Side-chain swaps in a nanobody against a Pam3 gp18 domain protein

The target was a cyanophage baseplate Pam3 plug gp18 domain-containing protein from Pseudomonadota: MLIVPLQAIPNQTVTVTLNGQVCQIDVYQTIGGLFVDLYVSNTLIIGGVIAETNNRIVRSAYLGFQGDLAFIDDQSGDEDPYYTGLGTRWNLAYLTPDELAA

The starting nanobody, numbered sequentially along its chain, was: EVQLLESGGGEVQPGGSLRLSCAASGFTFSNFYMSWYRQAPGKQREWVSYIDKDGNTNYAESVKGRFTISRDNAKNTLYLQMSSLRAEDTAVYYCAKEFKINLGRGGILITDVWGQGTLVTVKP

The predicted pose of the binder on its target:
Amino acid sequence: MLIVPLQAIPNQTVTVTLNGQVCQIDVYQTIGGLFVDLYVSNTLIIGGVIAETNNRIVRSAYLGFQGDLAFIDDQSGDEDPYYTGLGTRWNLAYLTPDELAA
Amino acid sequence: EVQLLESGGGEVQPGGSLRLSCAASGFTFSNFYMSWYRQAPGKQREWVSYIDKDGNTNYAESVKGRFTISRDNAKNTLYLQMSSLRAEDTAVYYCAKEFKINLGRGGILITDVWGQGTLVTVKP
């Protein structure tokens, strides 16, 4: 499991290499929740995904993303992320294909 | 900050008993899966037991019937009651905080934080 570093700000874009994939991850807060867009090599894989703690973001390998992303709540374990706690209470985790198959 | 501190390790004779404790802080203890792992000298770290947030337990086959995992959510403490100890139980025992990532009808456990470990030595 690898943690994607995020800052506690309402809108951000992070570029990170995950399992050899050059990723752009947009993380943005709305009234309706925290949302994620994922690009791999400048191609949109999935967008407008509401972040729900412990739930996989991409879910489908045929979308062209190896592994998956999920938010984790280090405090209560079951509250969905809010931007003020990004990088401390809520962390974006990358799970490898091997971890998902285990 | 999340902290896990194991205690209760020591030396014991074969057939003896020990109770390990893990004091947890910095998170809502009652909402997390908690586990014990162990690492014998020269071996890989291996899973021993887990307890879920509802108190349901599971054990490695090598310890089933001899070890009992429990939790006291009011004290933020995880326990491992070990009995009928054998020389092969000699190891450093680690407390672990687990995340459960949903995979539809089930999930996987991913260790978030490890304790420092407590040594258990079963004399020959």

Every structure, and every verdict on whether a swap strengthened, weakened or maintained binding, came from computation rather than measurement.

We begin with K97L, in the binder's CDR3, which ranked worse than the starting design, our reference. The lysine had formed a salt bridge with the target's D74 and a hydrogen bond to its backbone. A leucine side chain can do neither, which probably explains the loss, although the variant could not be placed reliably on the target.

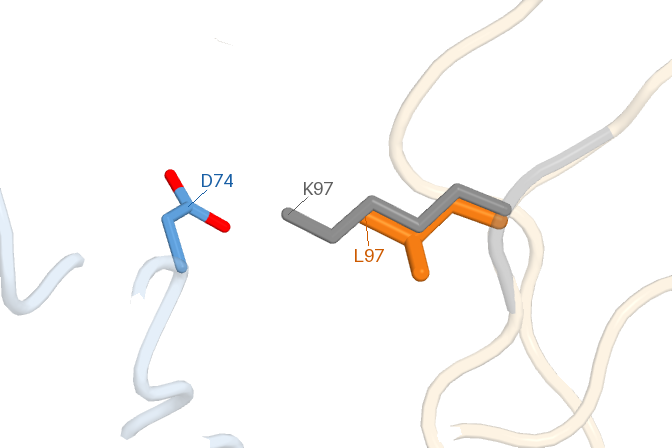
K97L beside the target's D74, with the old side chain in gray, the new one in orange and the target in blue. These views use one predicted model apiece and draw its polar contacts as dashes; the description keeps to bonds found in a majority of the models.

F32N in CDR1, together with F99K in CDR3, gave a far poorer predicted binder. F32 had rested against the target loop from D74 to G77, and F99 against the target's I72, D73 and D74. No trustworthy complex emerged. Trading aromatic rings for polar side chains likely cost packing, but neither swap could be blamed alone.

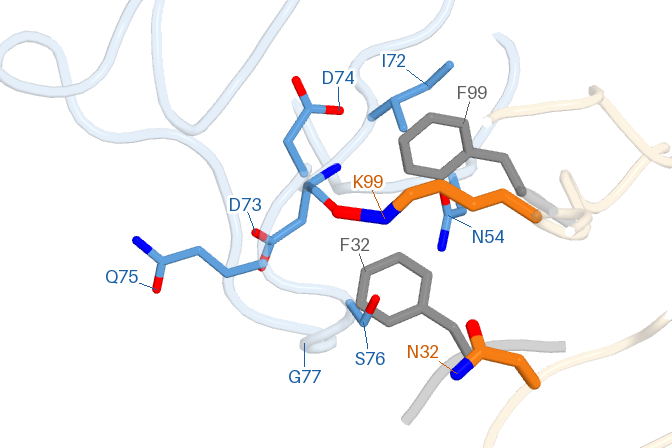
F32N and F99K with target residues N54 and I72 through G77.

With N31Y and K97N, predicted affinity fell sharply. The binder's N31 had hydrogen-bonded to the backbone of the target's S76, a role a bulky tyrosine may not fill, while asparagine at 97 lacked the charge to pair with the target's D74. The binding mode was uncertain, and either loss could have mattered.

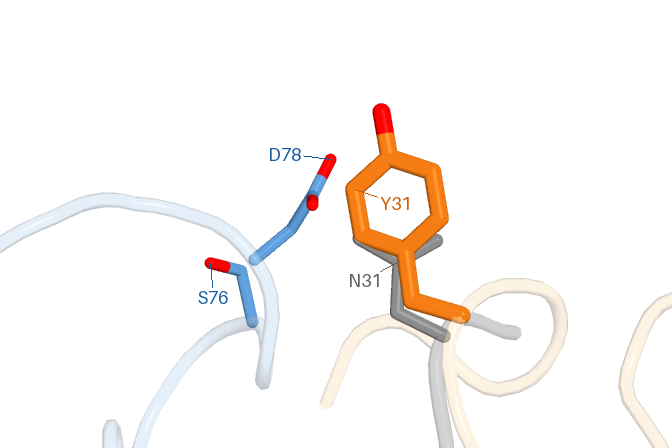
N31Y near the target's S76 and D78.

F27Q, in CDR1, was predicted to be damaging. The phenylalanine had lain against the target's Q75. There was no dependable picture of the glutamine's contacts, but a flexible, polar side chain may have supported this part of the binder less well.

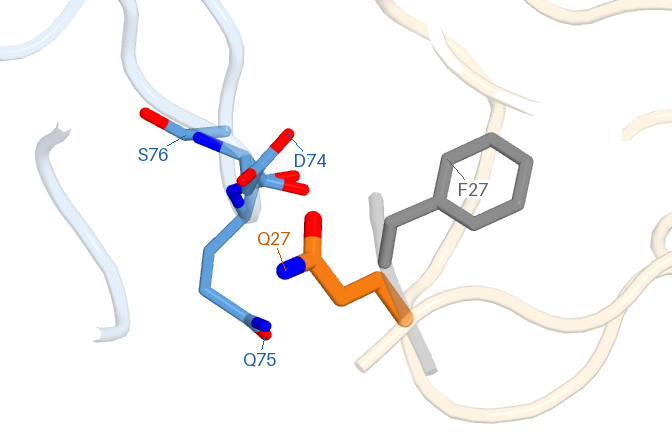
F27Q overlaid on the reference pose, with target residues D74, Q75 and S76.

F27H, at the same position, ranked worse too, and again left the docking unresolved. Histidine kept a flat ring, so ring shape alone seemed insufficient. Both results suggested that the size or hydrophobicity of phenylalanine mattered.

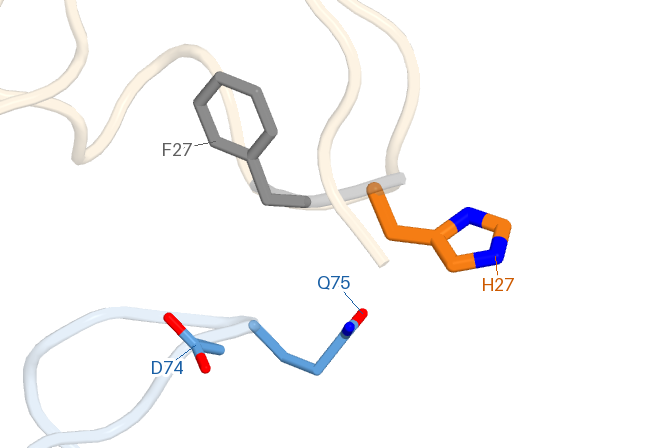
F27H overlaid on the reference pose, beside the target's D74 and Q75.

K100L, in CDR3, was predicted to be tolerated, with no real gain, and was not kept. Lysine and leucine each only grazed the target's N54, so the charge was apparently dispensable. The binder's I110 picked up a contact with the target's E99, without evident benefit.

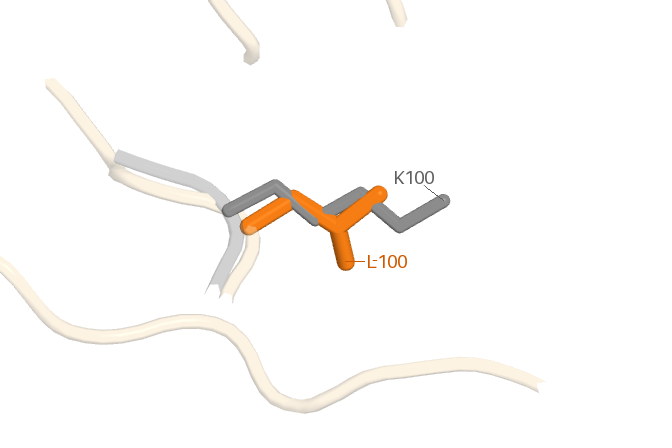
K100L, with no target residue near enough to draw.

Pairing G26P with F32Y in CDR1 produced a much poorer predicted binder. G26 had only brushed the target's Q75, whereas F32 had lain along the target's D74 to G77. Proline might have strained the backbone, or the added hydroxyl might have crowded that contact. With two swaps and no credible pose, the cause stayed open.

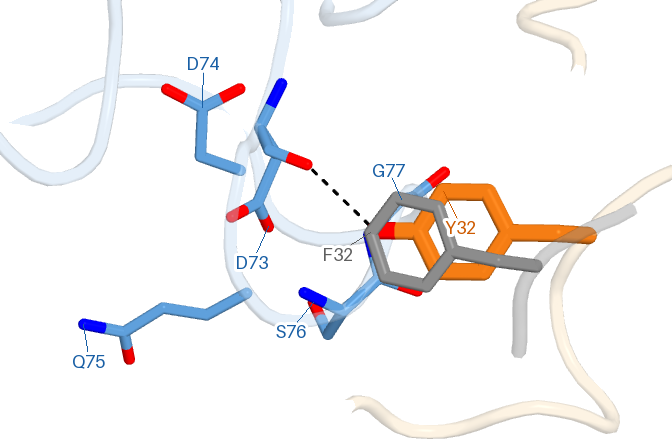
F32Y with the target stretch from D73 to G77.

Next came L103D and G104D in CDR3, and predicted affinity rose. L103 had lightly touched the target's R56 and L100; the aspartate stayed only marginally in touch with R56, and position 104 had no lasting contact before or after. Elsewhere, the binder's K53 gained a salt bridge to the target's D78, and its F99 and I101 settled against the target's M1 and R56, respectively. CDR1 gave up hydrogen bonds to the target's Q75 and S76, along with packing on S76. Negative charge near the arginine may have helped, but neither swap was tested alone. This variant became the reference.

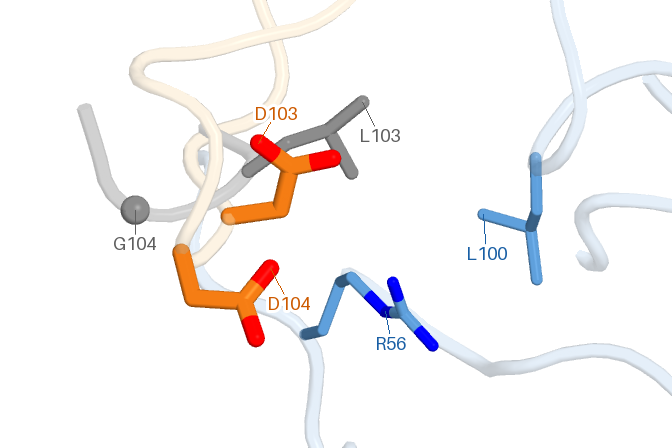
L103D and G104D with the target's R56 and L100.

Adding T111V in CDR3 gave a better predicted binder. The threonine had made no stable contact, while valine, similar in shape but nonpolar, just reached the target's M1. The binder's T28 and N31 regained their hydrogen bonds to the target's Q75 and S76, and its F32 again met S76. The recent contacts from the binder's K53 to the target's D78, and from its F99 to the target's M1, disappeared. The benefit may have been indirect, through the seating of the loops. T111V joined both aspartates in the new reference.

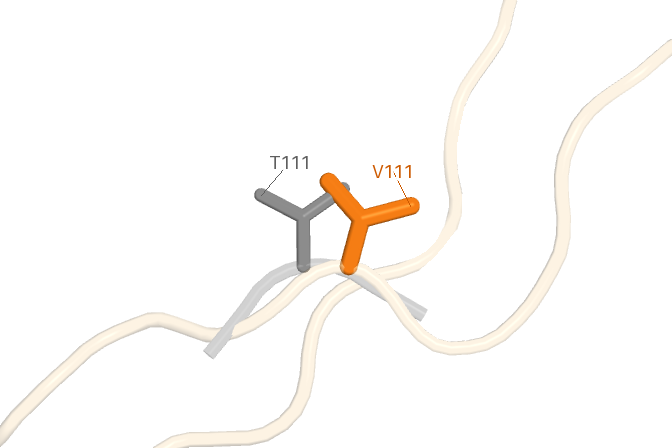
T111V, with no target residue within drawing range.

D54G, in the binder's CDR2, left predicted affinity essentially unchanged. Neither residue engaged the target consistently, which probably explains why the side chain could go. The reference stayed as it was.

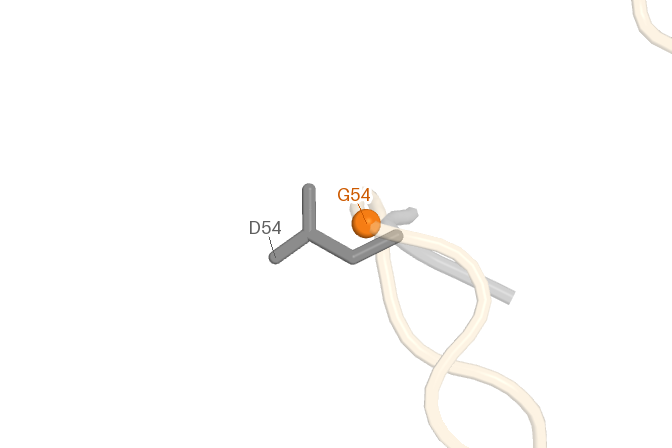
The binder's D54G swap, with no target residue close enough to show.

The combination of F32R and N102Q ranked far worse. In the reference, F32 had packed against the target's Q75, S76 and G77; arginine instead made a hydrogen bond to the backbone of the target's D73. In CDR3, the longer glutamine at 102 preserved the main-chain bond to the target's N54 but lost the hydrogen bond to N55. The binder's K97 also lost its bond to the backbone of the target's D74, and its F99 exchanged the target's D73 and D74 for M1. Both loops were disturbed, so either swap could have been responsible.

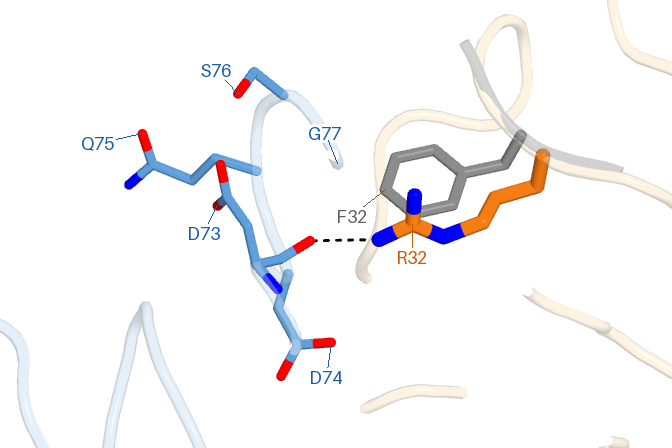
F32R alongside target residues D73 through G77.

E98I, in CDR3, ranked about level with the reference and was set aside. Neither side chain held a contact with the target. Around it, the binder's K53 recovered the salt bridge to the target's D78, and its N102 added a bond to the backbone of the target's N54. In CDR1, N31 switched from the target's S76 to Q75, while T28 and F32 each lost a contact. These shifts apparently cancelled out.

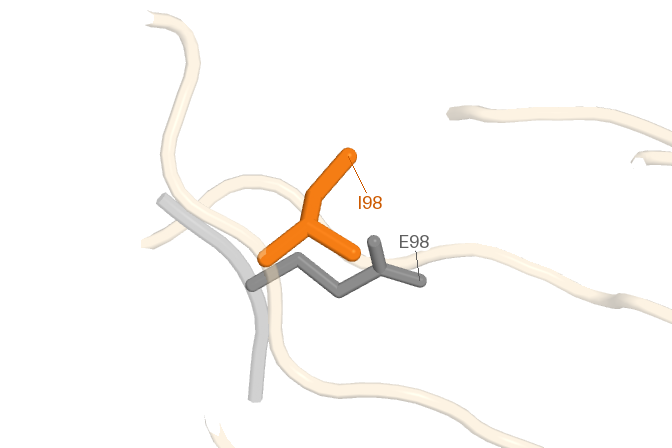
E98I, with no target residue in close range.

N56S, in the binder's CDR2, was predicted to be neutral and was not carried forward. Serine, like asparagine, found no steady partner on the target, so there was presumably little to gain or lose.

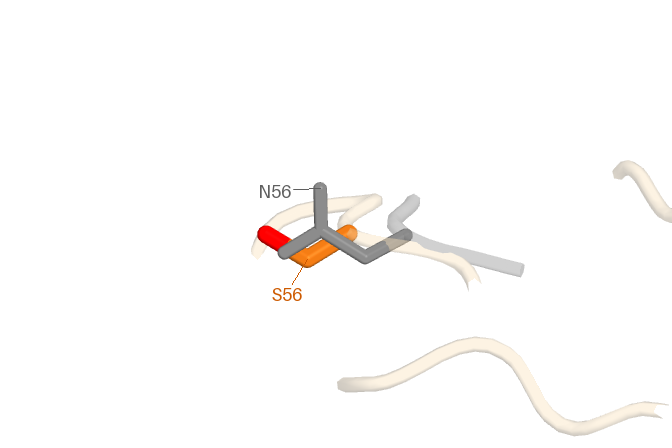
The binder's N56S swap, with the target too distant to draw.

Predicted affinity dropped steeply with F27E and R105Q. The binder's F27 had been in light contact with the target's D74 and Q75, and glutamate lost even that. Its neighbours T28, N31 and F32 also lost contacts with the target's Q75 or S76. Position 105 engaged nothing consistently in either form. An acid near the target's D74 was the likelier culprit, given the earlier swaps at 27, although this pair could not prove it.

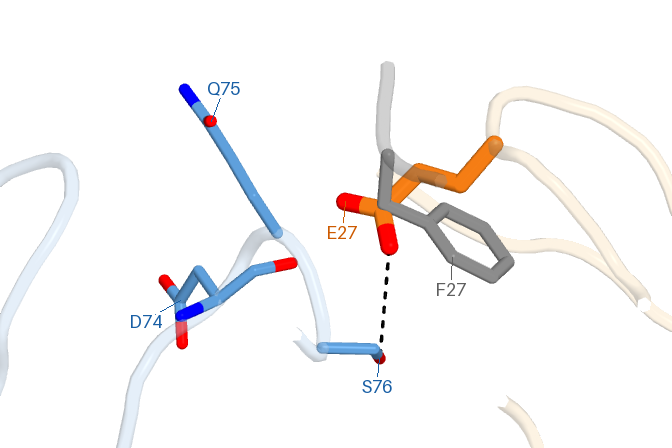
F27E with the target's D74, Q75 and S76.

R105P, in CDR3, made little difference to the ranking, and the reference was retained. Proline had no persistent target contact, just as arginine had none. The binder's D103 gained a salt bridge with the target's R56, a reminder that an attractive new contact need not raise predicted affinity.

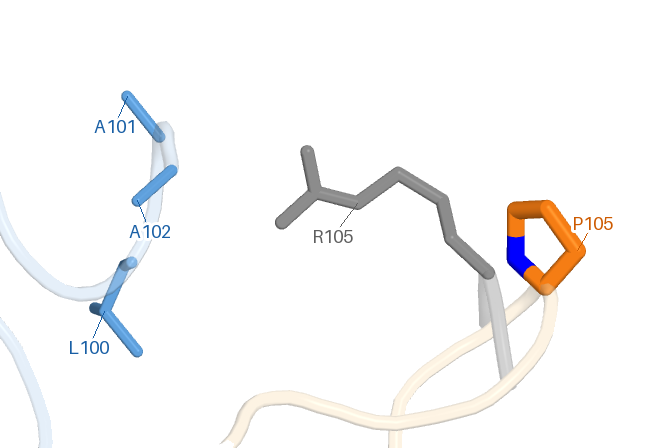
R105P near target residues L100, A101 and A102.

I101P, also in CDR3, was predicted to be highly advantageous. Isoleucine had packed against the target's N54, R56 and L95, whereas proline merely skimmed N54 and R56. CDR1 rearranged its contacts as well. F27 now pressed on the target's D74, T28 moved its main-chain bond from the target's Q75 to D74 while packing against Q75, and F32 left Q75 and S76. These contacts did not readily explain so large a gain. Proline may have held CDR3 in a shape that suited the site. This variant became the reference.

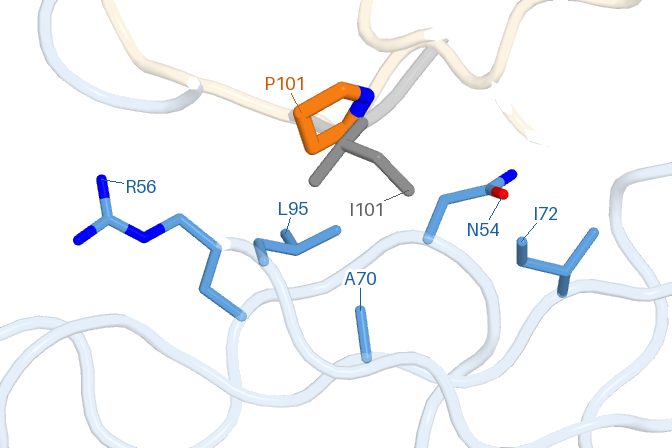
I101P among the target's N54, R56, A70, I72 and L95.

F32I with I110F ranked far below that reference. F32 had been resting on the target's D74, and I110, in CDR3, on the target's M1, L95 and E99. No reliable arrangement was found for the variant. Both swaps kept hydrophobic character, so a poor fit in shape at one or both sites seemed plausible.

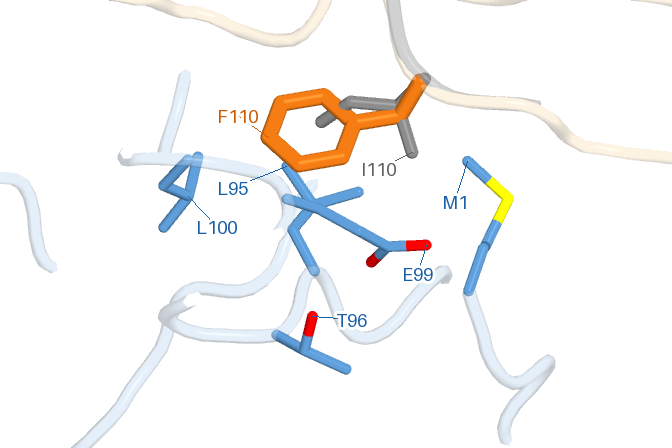
I110F overlaid on the reference pose, with target residues M1, L95, T96, E99 and L100.

The best design overall therefore carried I101P, L103D, G104D and T111V. It was a far better predicted binder than the start, with a confidently modelled interface, and its sequence was: EVQLLESGGGEVQPGGSLRLSCAASGFTFSNFYMSWYRQAPGKQREWVSYIDKDGNTNYAESVKGRFTISRDNAKNTLYLQMSSLRAEDTAVYYCAKEFKPNDDRGGILIVDVWGQGTLVTVKP

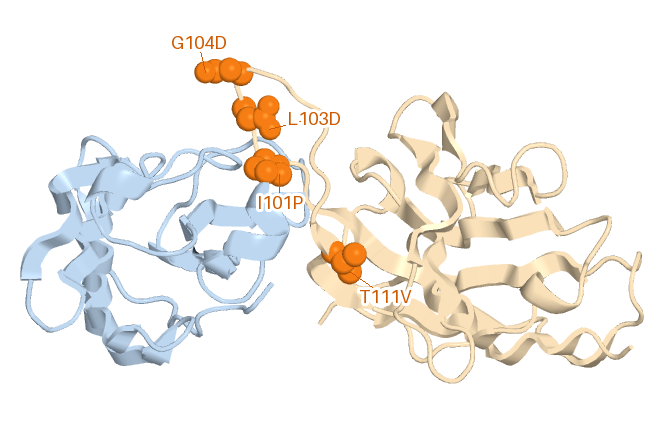
The whole final complex, with the target in pale blue, the binder in pale orange and the side chains that differ from the start as orange spheres.

So what did this target want from a binder? At the target loop from D74 to S76, the predictions favored phenylalanines at binder positions 27 and 32, hydrogen bonds from T28 and N31, and a lysine at 97 to pair with the target's D74. In CDR3, the favored design set the aromatic F99 against the target's M1, N54, A70, I72 and L95. The binder's aliphatic I110 covered the target's M1, L95 and E99, its I108 met the target's L100, and its short, polar N102 bonded to the target's N54 and N55.

The predicted gains came from beside these anchors, with proline at 101, the aspartate pair at 103 and 104, and valine at 111. Single swaps at binder positions 54, 56, 98, 100 and 105 changed little. The predictions argued against polar replacements for F27 and against removing the charge of K97. They also disfavored every variant that altered the binder's N31, F32, F99, N102 or I110, although those positions were only ever changed alongside a second swap.